Interviewer: What is the target, and where does the binder sit?

Designer: It is L-ectoine synthase from Streptosporangiaceae. A 65-residue minibinder pairs with one of its exposed strands and reaches nearby loops and the arginine-rich tail.

Interviewer: Here is the target: MIFRDIADILHTERDVHHEYYRSTRLLLAEDGAGVGLTDTTLNPGTKAAYGYPDRTEIAYCLSGAATAVDLETGEEHAVGPGVLWVAPPGSRFTLAVTEPTRLICVFDPPIEGTGDRRTGPVRR

And the starting binder: METKAERIARELLESDDPYHEVRLRSEADAKELFELLIDYGHTVIFGRRDGEFVVIFIPKSAASR

The predicted pose of the binder on its target:
Amino acid sequence: MIFRDIADILHTERDVHHEYYRSTRLLLAEDGAGVGLTDTTLNPGTKAAYGYPDRTEIAYCLSGAATAVDLETGEEHAVGPGVLWVAPPGSRFTLAVTEPTRLICVFDPPIEGTGDRRTGPVRR
Amino acid sequence: METKAERIARELLESDDPYHEVRLRSEADAKELFELLIDYGHTVIFGRRDGEFVVIFIPKSAASR
């Protein structure tokens, strides 16, 4: 049985902070649970584009407000508490965030959690 | 003529680095850069902080590591 309290992983390597989002990695590939799971908050005023070429992302909104746009169809969807979406491999979409938006994100196959760690100098 | 955003995008797309952060004073330049990178990124983020604009770019080749 895997038991993990988010309070125990805050401020560890599993708790990734960027200026525009925070992602706490409750399940990673190394855990062997078969999926990845993050508790992610997106800051208001952020616009992000996502596209995982080789995995499914399931996102479930706990709180907040955003607009999702499917870049393949142009369809717009309101994101708020209780809204879920599935992005299959090769999906492309944007989120435009208007309130702090908290998501539970599930990844199949699981993520390793190292792709968004800061490296190198900031370019300007 | 190549815009500032076009030059930066070309430099980022030529790089092997798995994570990029660009800070710009111009909102128009940052939005142009975001749009130029959107097809090449696993994750591309446009944000604002303290009168600056930031674009974060994680190439598809670096995804999920």

How do we compare mutants?

Designer: All structures and binding outcomes are computed predictions, not measurements. Changes are always in the binder, and each mutant is compared with the parent, the best design so far.

Interviewer: Take F34L+D39V+K60L. F34 rests on target K47, A48 and A49, D39 forms a salt bridge with target R92, and K60 lies near that arginine.

Designer: Together they are predicted to impair binding severely. No reliable pose emerges, so there are no new contacts to read, and no single change can be blamed.

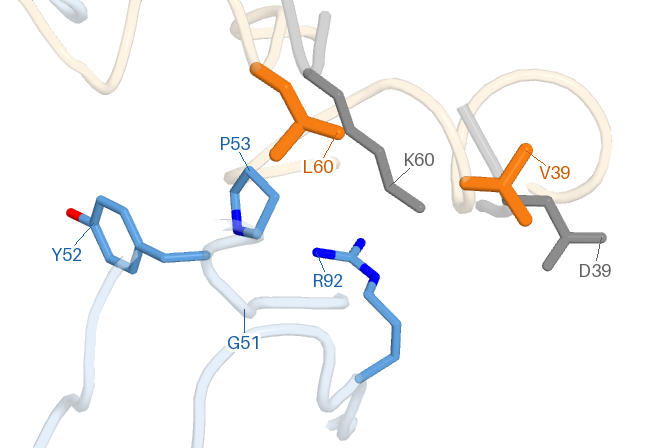
K60L and D39V near target G51, Y52, P53 and R92, with old side chains gray, new ones orange and target residues blue. Each close-up shows one of several predicted models, with close polar atoms joined by dashes; only those that persist from model to model count as bonds in the text.

Interviewer: What about E21Q+F34Y? F34 covers that strand, while E21 sits near target E19, pairs with R118 and touches V122 and R123.

Designer: Predicted binding is essentially unchanged. Q21 hydrogen-bonds to target E19 but gives up the tail contacts, and Y34 only grazes the strand. Relief of charge repulsion may offset those losses. The parent stays.

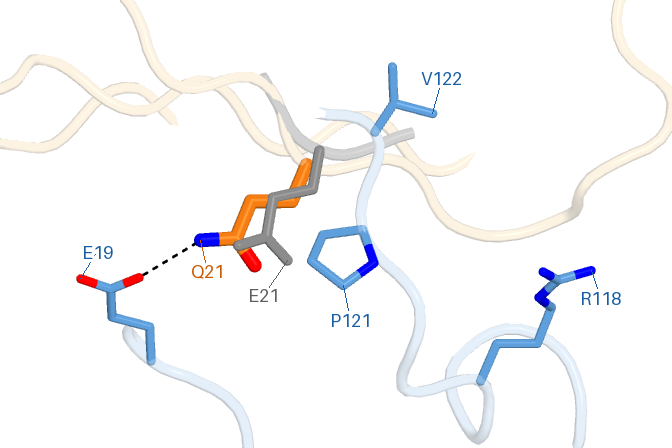
E21Q beside target E19, R118, P121 and V122.

Interviewer: And R49A? That loop arginine forms a salt bridge with target E19.

Designer: This is predicted to improve binding, and it becomes the parent. The alanine merely brushes target Y20, so the contacts don't explain the gain. Perhaps accommodating a long, flexible side chain costs more than the bridge returns.

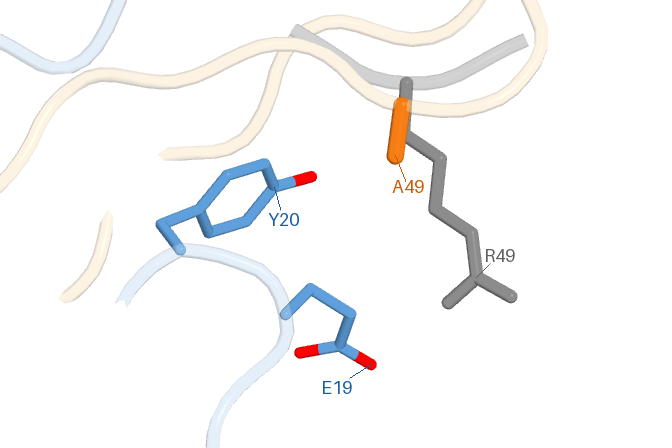
R49A beside target E19 and Y20.

Interviewer: What does F34Y do alone, where phenylalanine lies over target K47, A48 and A49?

Designer: It is predicted to impair binding. Tyrosine keeps that packing and adds a hydrogen bond to the backbone of target A49, which may not repay the cost of stripping water from the hydroxyl.

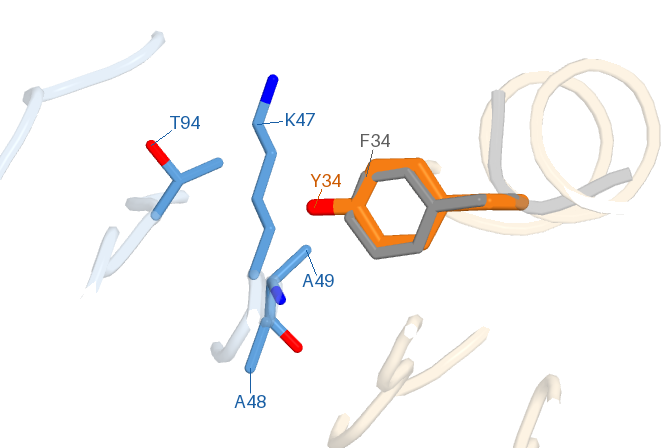
F34Y against target K47, A48, A49 and T94.

Interviewer: Consider Y19R+A49K+K60E. Y19 contacts target H18 and D116 through R118, binder A49 brushes target Y20, and K60 is near target R92.

Designer: The trio is predicted to impair binding greatly, and the pose shifts. K49 pairs with target E19 and E60 meets target Y52 and T119, but R19 finds no stable partner. Binder E11 and L12 lose target R123, suggesting that a loosened tail outweighs the new contacts.

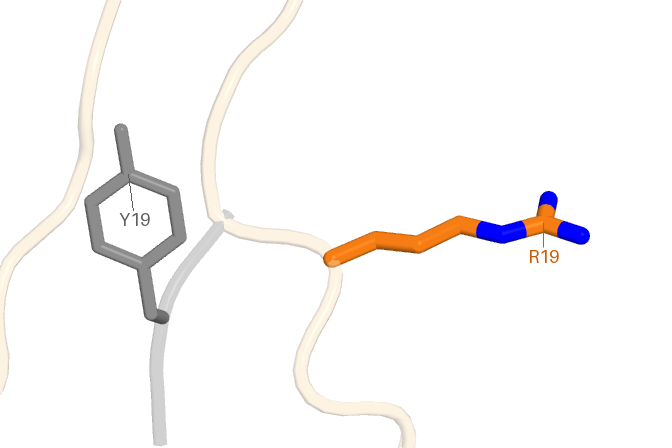
Y19R, with the old binder laid onto the new pose and no target residue close enough to draw.

Interviewer: How does E35M fare? The glutamate, on the second helix, hardly reaches target K47.

Designer: It is predicted to impair binding sharply. Methionine makes no lasting target contact, while binder I38 gains a backbone hydrogen bond to target R92. The acid may help through longer-range attraction, but the contacts don't account for so large an effect.

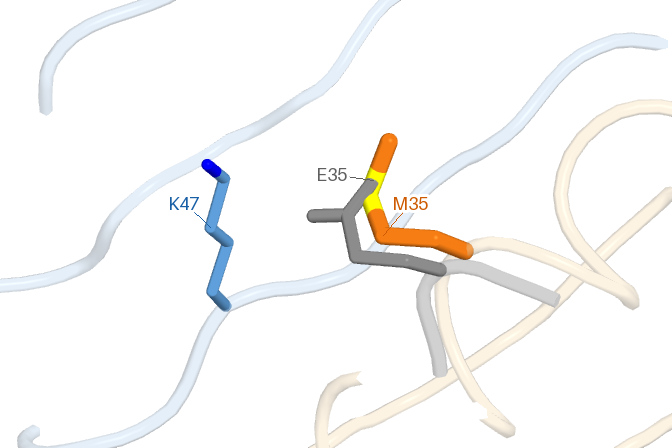
E35M near target K47.

Interviewer: And E21D+V22R+A49G? E21 holds target R118, V122 and R123, V22 also leans on R123, and binder A49 skims target Y20.

Designer: That mutant is predicted to impair binding. G49 makes a backbone hydrogen bond to target Y20, but neither D21 nor R22 keeps a steady contact. Aspartate may be too short for the salt bridge, and arginine may repel the positive tail.

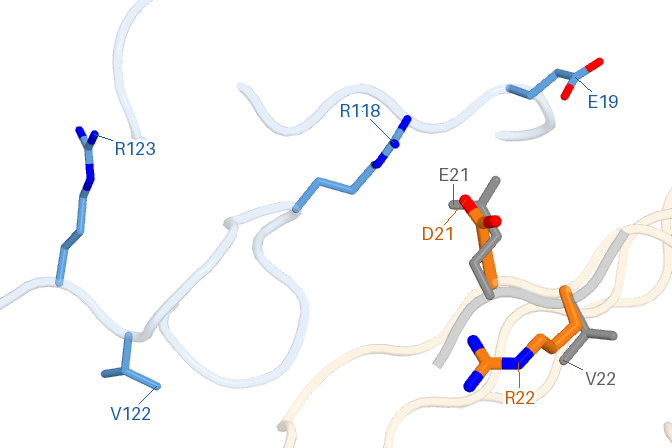
E21D and V22R near target E19, R118, V122 and R123.

Interviewer: What of L12F+D39G+G47S? L12 rests against target R123, D39 pairs with target R92, and G47 just reaches target Y20.

Designer: These are predicted to impair binding heavily, leaving no trustworthy pose. Added bulk or altered backbone flexibility could disturb the binder's fold, but the causes can't be separated.

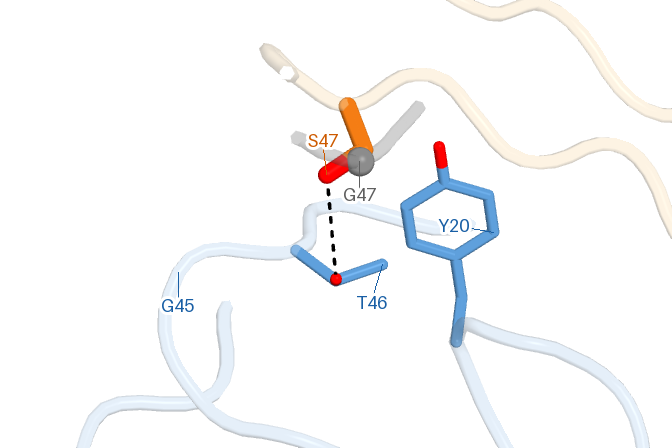
G47S near target Y20, G45 and T46.

Interviewer: Take E35T+F46I. E35 lightly touches target K47, and F46 bonds to it backbone to backbone.

Designer: The pair is predicted to impair binding strongly. I46 keeps the bond and packs against that lysine, while T35 has no stable contact. As with E35M, losing the acid may matter, though so may losing the ring.

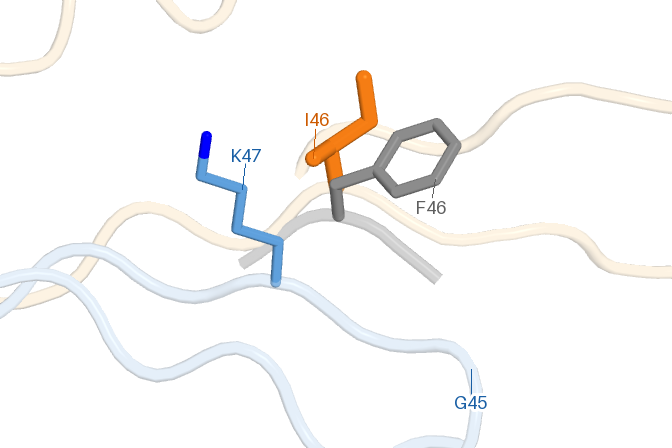
F46I beside target G45 and K47.

Interviewer: What happens with Y19F+I58Q? Y19 lies against target H18 and D116 through R118, and I58 against target G115 and D116.

Designer: They are predicted to improve binding, so both join R49A in the parent. F19 keeps target H18 and D116, Q58 also touches D116, and binder S64 gains a backbone bond with target E112. Glutamine may suit this polar stretch better than isoleucine, but neither change can take the credit alone.

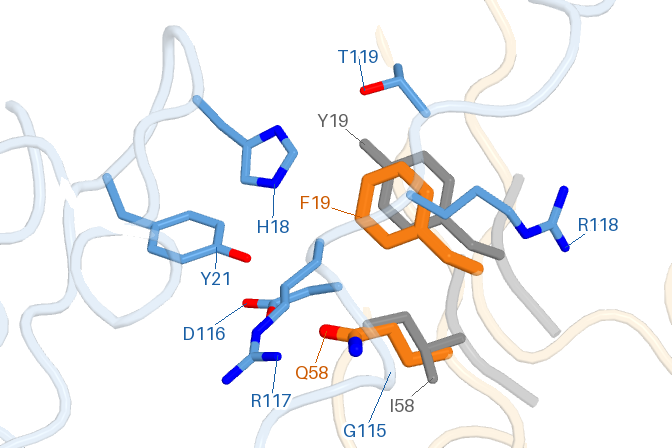
Y19F and I58Q among target H18, Y21 and G115 through T119.

Interviewer: And I38L+T43V? I38 nestles against target A49 and L71, and T43 against target Y50.

Designer: This combination is predicted to impair binding. V43 still meets target Y50, but L38 only skims target A49 and R92. Leucine's different branching may fit that patch less well.

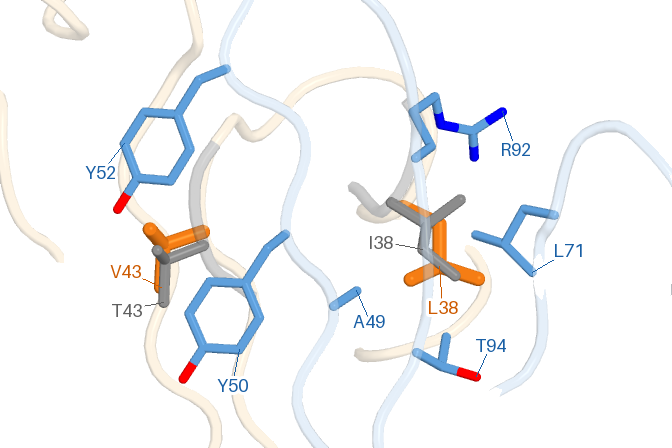
T43V and I38L near target A49, Y50, L71 and R92.

Interviewer: What about E11K, where the first helix forms a salt bridge with target R123?

Designer: Reversing that charge is predicted to impair binding. K11 has no steady partner, binder L12 loses target R123, and binder R23 loses target R124. The acid probably helps position the tail for those neighbours.

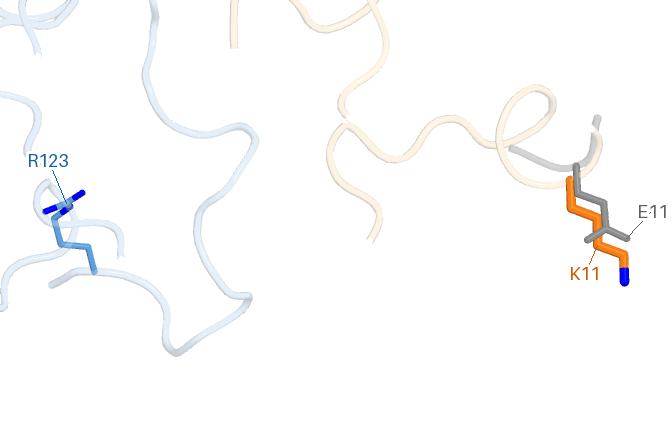
E11K near target R123.

Interviewer: Consider F19L+A63P. F19 touches target H18 and D116, and A63 touches target Y52 and P53.

Designer: The two are predicted to impair binding. L19 retains only target D116, P63 just grazes target G115, and binder S64 trades target E112 for R55. Leucine may lack the ring's reach, and proline may distort the short third helix.

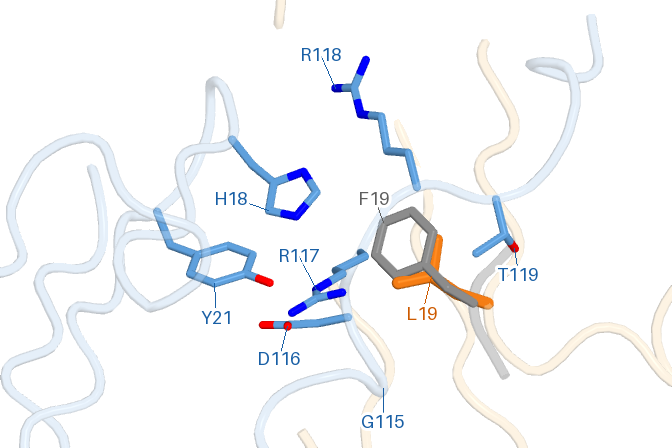
F19L among target H18, Y21 and G115 through T119.

Interviewer: How about F46W? The backbone of F46 pairs with target K47.

Designer: Tryptophan is predicted to impair binding severely. That bond survives, but binder S64 and R65 lose backbone bonds with target E112 and G115. The larger ring might alter how the binder sits, though its own contacts offer no explanation.

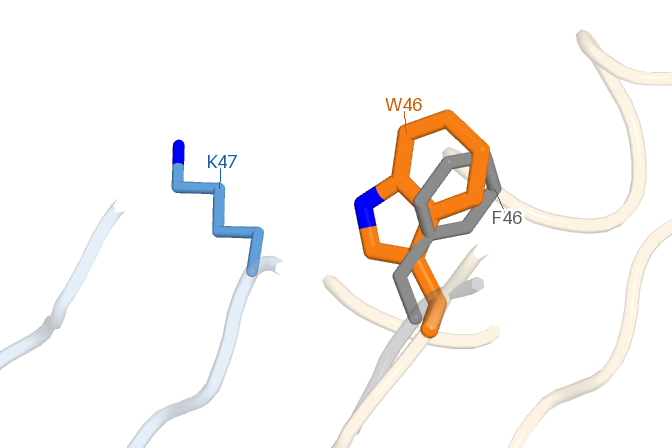
F46W beside target K47.

Interviewer: And T43V+V44H+K60M? T43 leans on target Y50, V44 shares a backbone bond with target A49, and K60 now touches target P53.

Designer: This set is predicted to improve binding, and all three enter the parent. The strand pairing slips by one residue, so V43 takes over the bond with target A49. H44 packs among target Y20, T46, A48 and Y50, hydrogen-bonding to Y50. M60 stays on target P53, and binder D39 loses its salt bridge.

Histidine's broad fit is a plausible reason, but no mutant isolates it. T43V also appears in the rejected pair with I38L, so its value may depend on its companions.

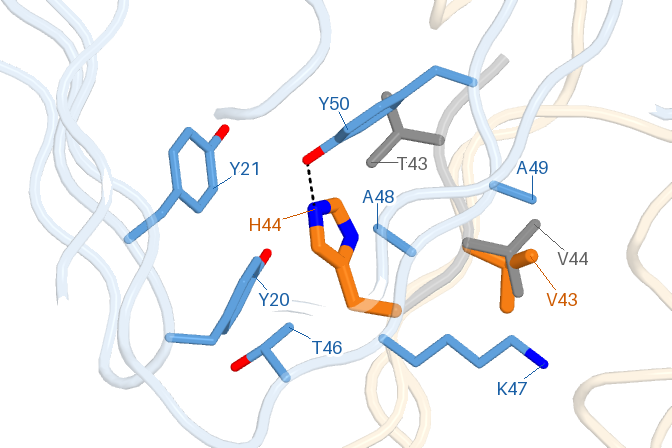
V44H and T43V near target Y20, Y21 and T46 through Y50, with the old binder laid onto the new pose.

Interviewer: What of G41S+F46A? In this parent, G41 makes a backbone hydrogen bond to target R92, and F46 rests on target E19 and Y20.

Designer: They are predicted to impair binding greatly. S41 keeps the bond and A46 touches target Y20 and T46, but H44 loses those same two residues. The ring may support the packing around H44, although replacing glycine could also strain the backbone.

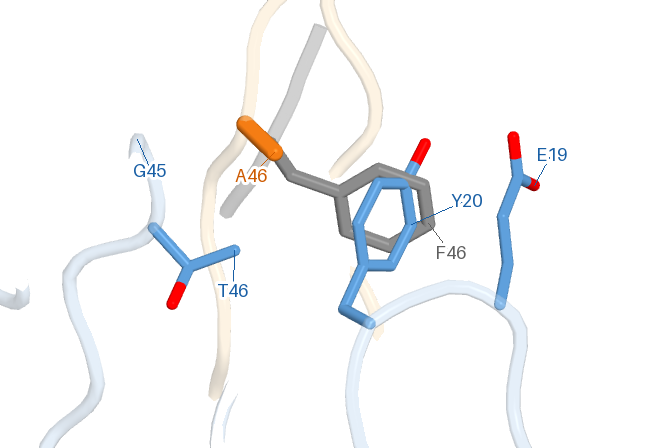
F46A near target E19, Y20, G45 and T46.

Interviewer: And A63K? The alanine now makes only glancing contact with target Y52.

Designer: Lysine there is predicted to impair binding sharply. It finds no stable partner, binder S64 loses its bonds to target D54 and R55, and binder R65 loses target E112. A long, charged side chain seems to unseat this end of the binder.

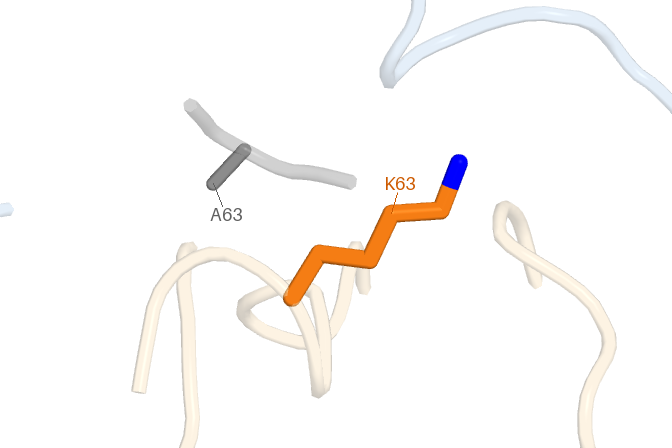
A63K, with the old binder laid onto the new pose and no target residue close enough to draw.

Interviewer: Which design comes out best?

Designer: The one carrying Y19F+T43V+V44H+R49A+I58Q+K60M. It has a confidently modelled interface and is predicted to bind far better than the start.

Its sequence is: METKAERIARELLESDDPFHEVRLRSEADAKELFELLIDYGHVHIFGRADGEFVVIFQPMSAASR

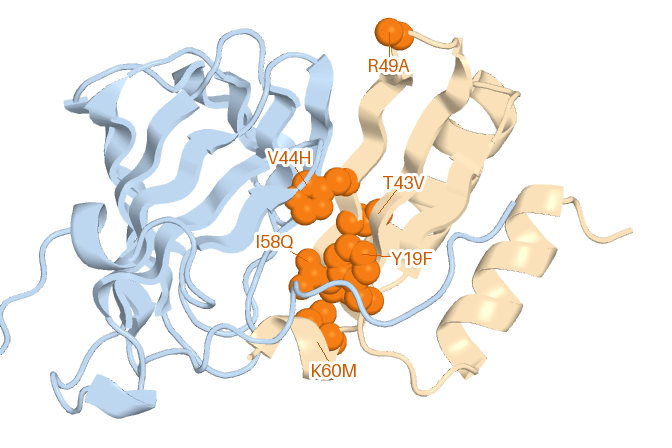
The whole final complex, target pale blue and binder pale orange, with side chains that differ from the start as orange spheres.

Interviewer: So what does this target want from a binder?

Designer: The predictions favor a binder strand whose V43 and I45 pair with the backbone of target A49 and K47, with histidine at 44 reaching target Y20 and Y50. Around it they favor phenylalanine at binder positions 34 and 46 and isoleucine at 38.

For the target's positive tail, they favor glutamates at binder positions 11 and 21, aliphatic side chains at 12 and 22, and an aromatic ring at 19 alongside glutamine at 58. Alanine suits 49 and 63.

They disfavor positive charge at binder positions 11 and 63, and possibly at 19 and 22, as well as losing E35, adding a hydroxyl at 34 or resizing F46. An extra hydrogen bond or salt bridge does not by itself mean better predicted binding.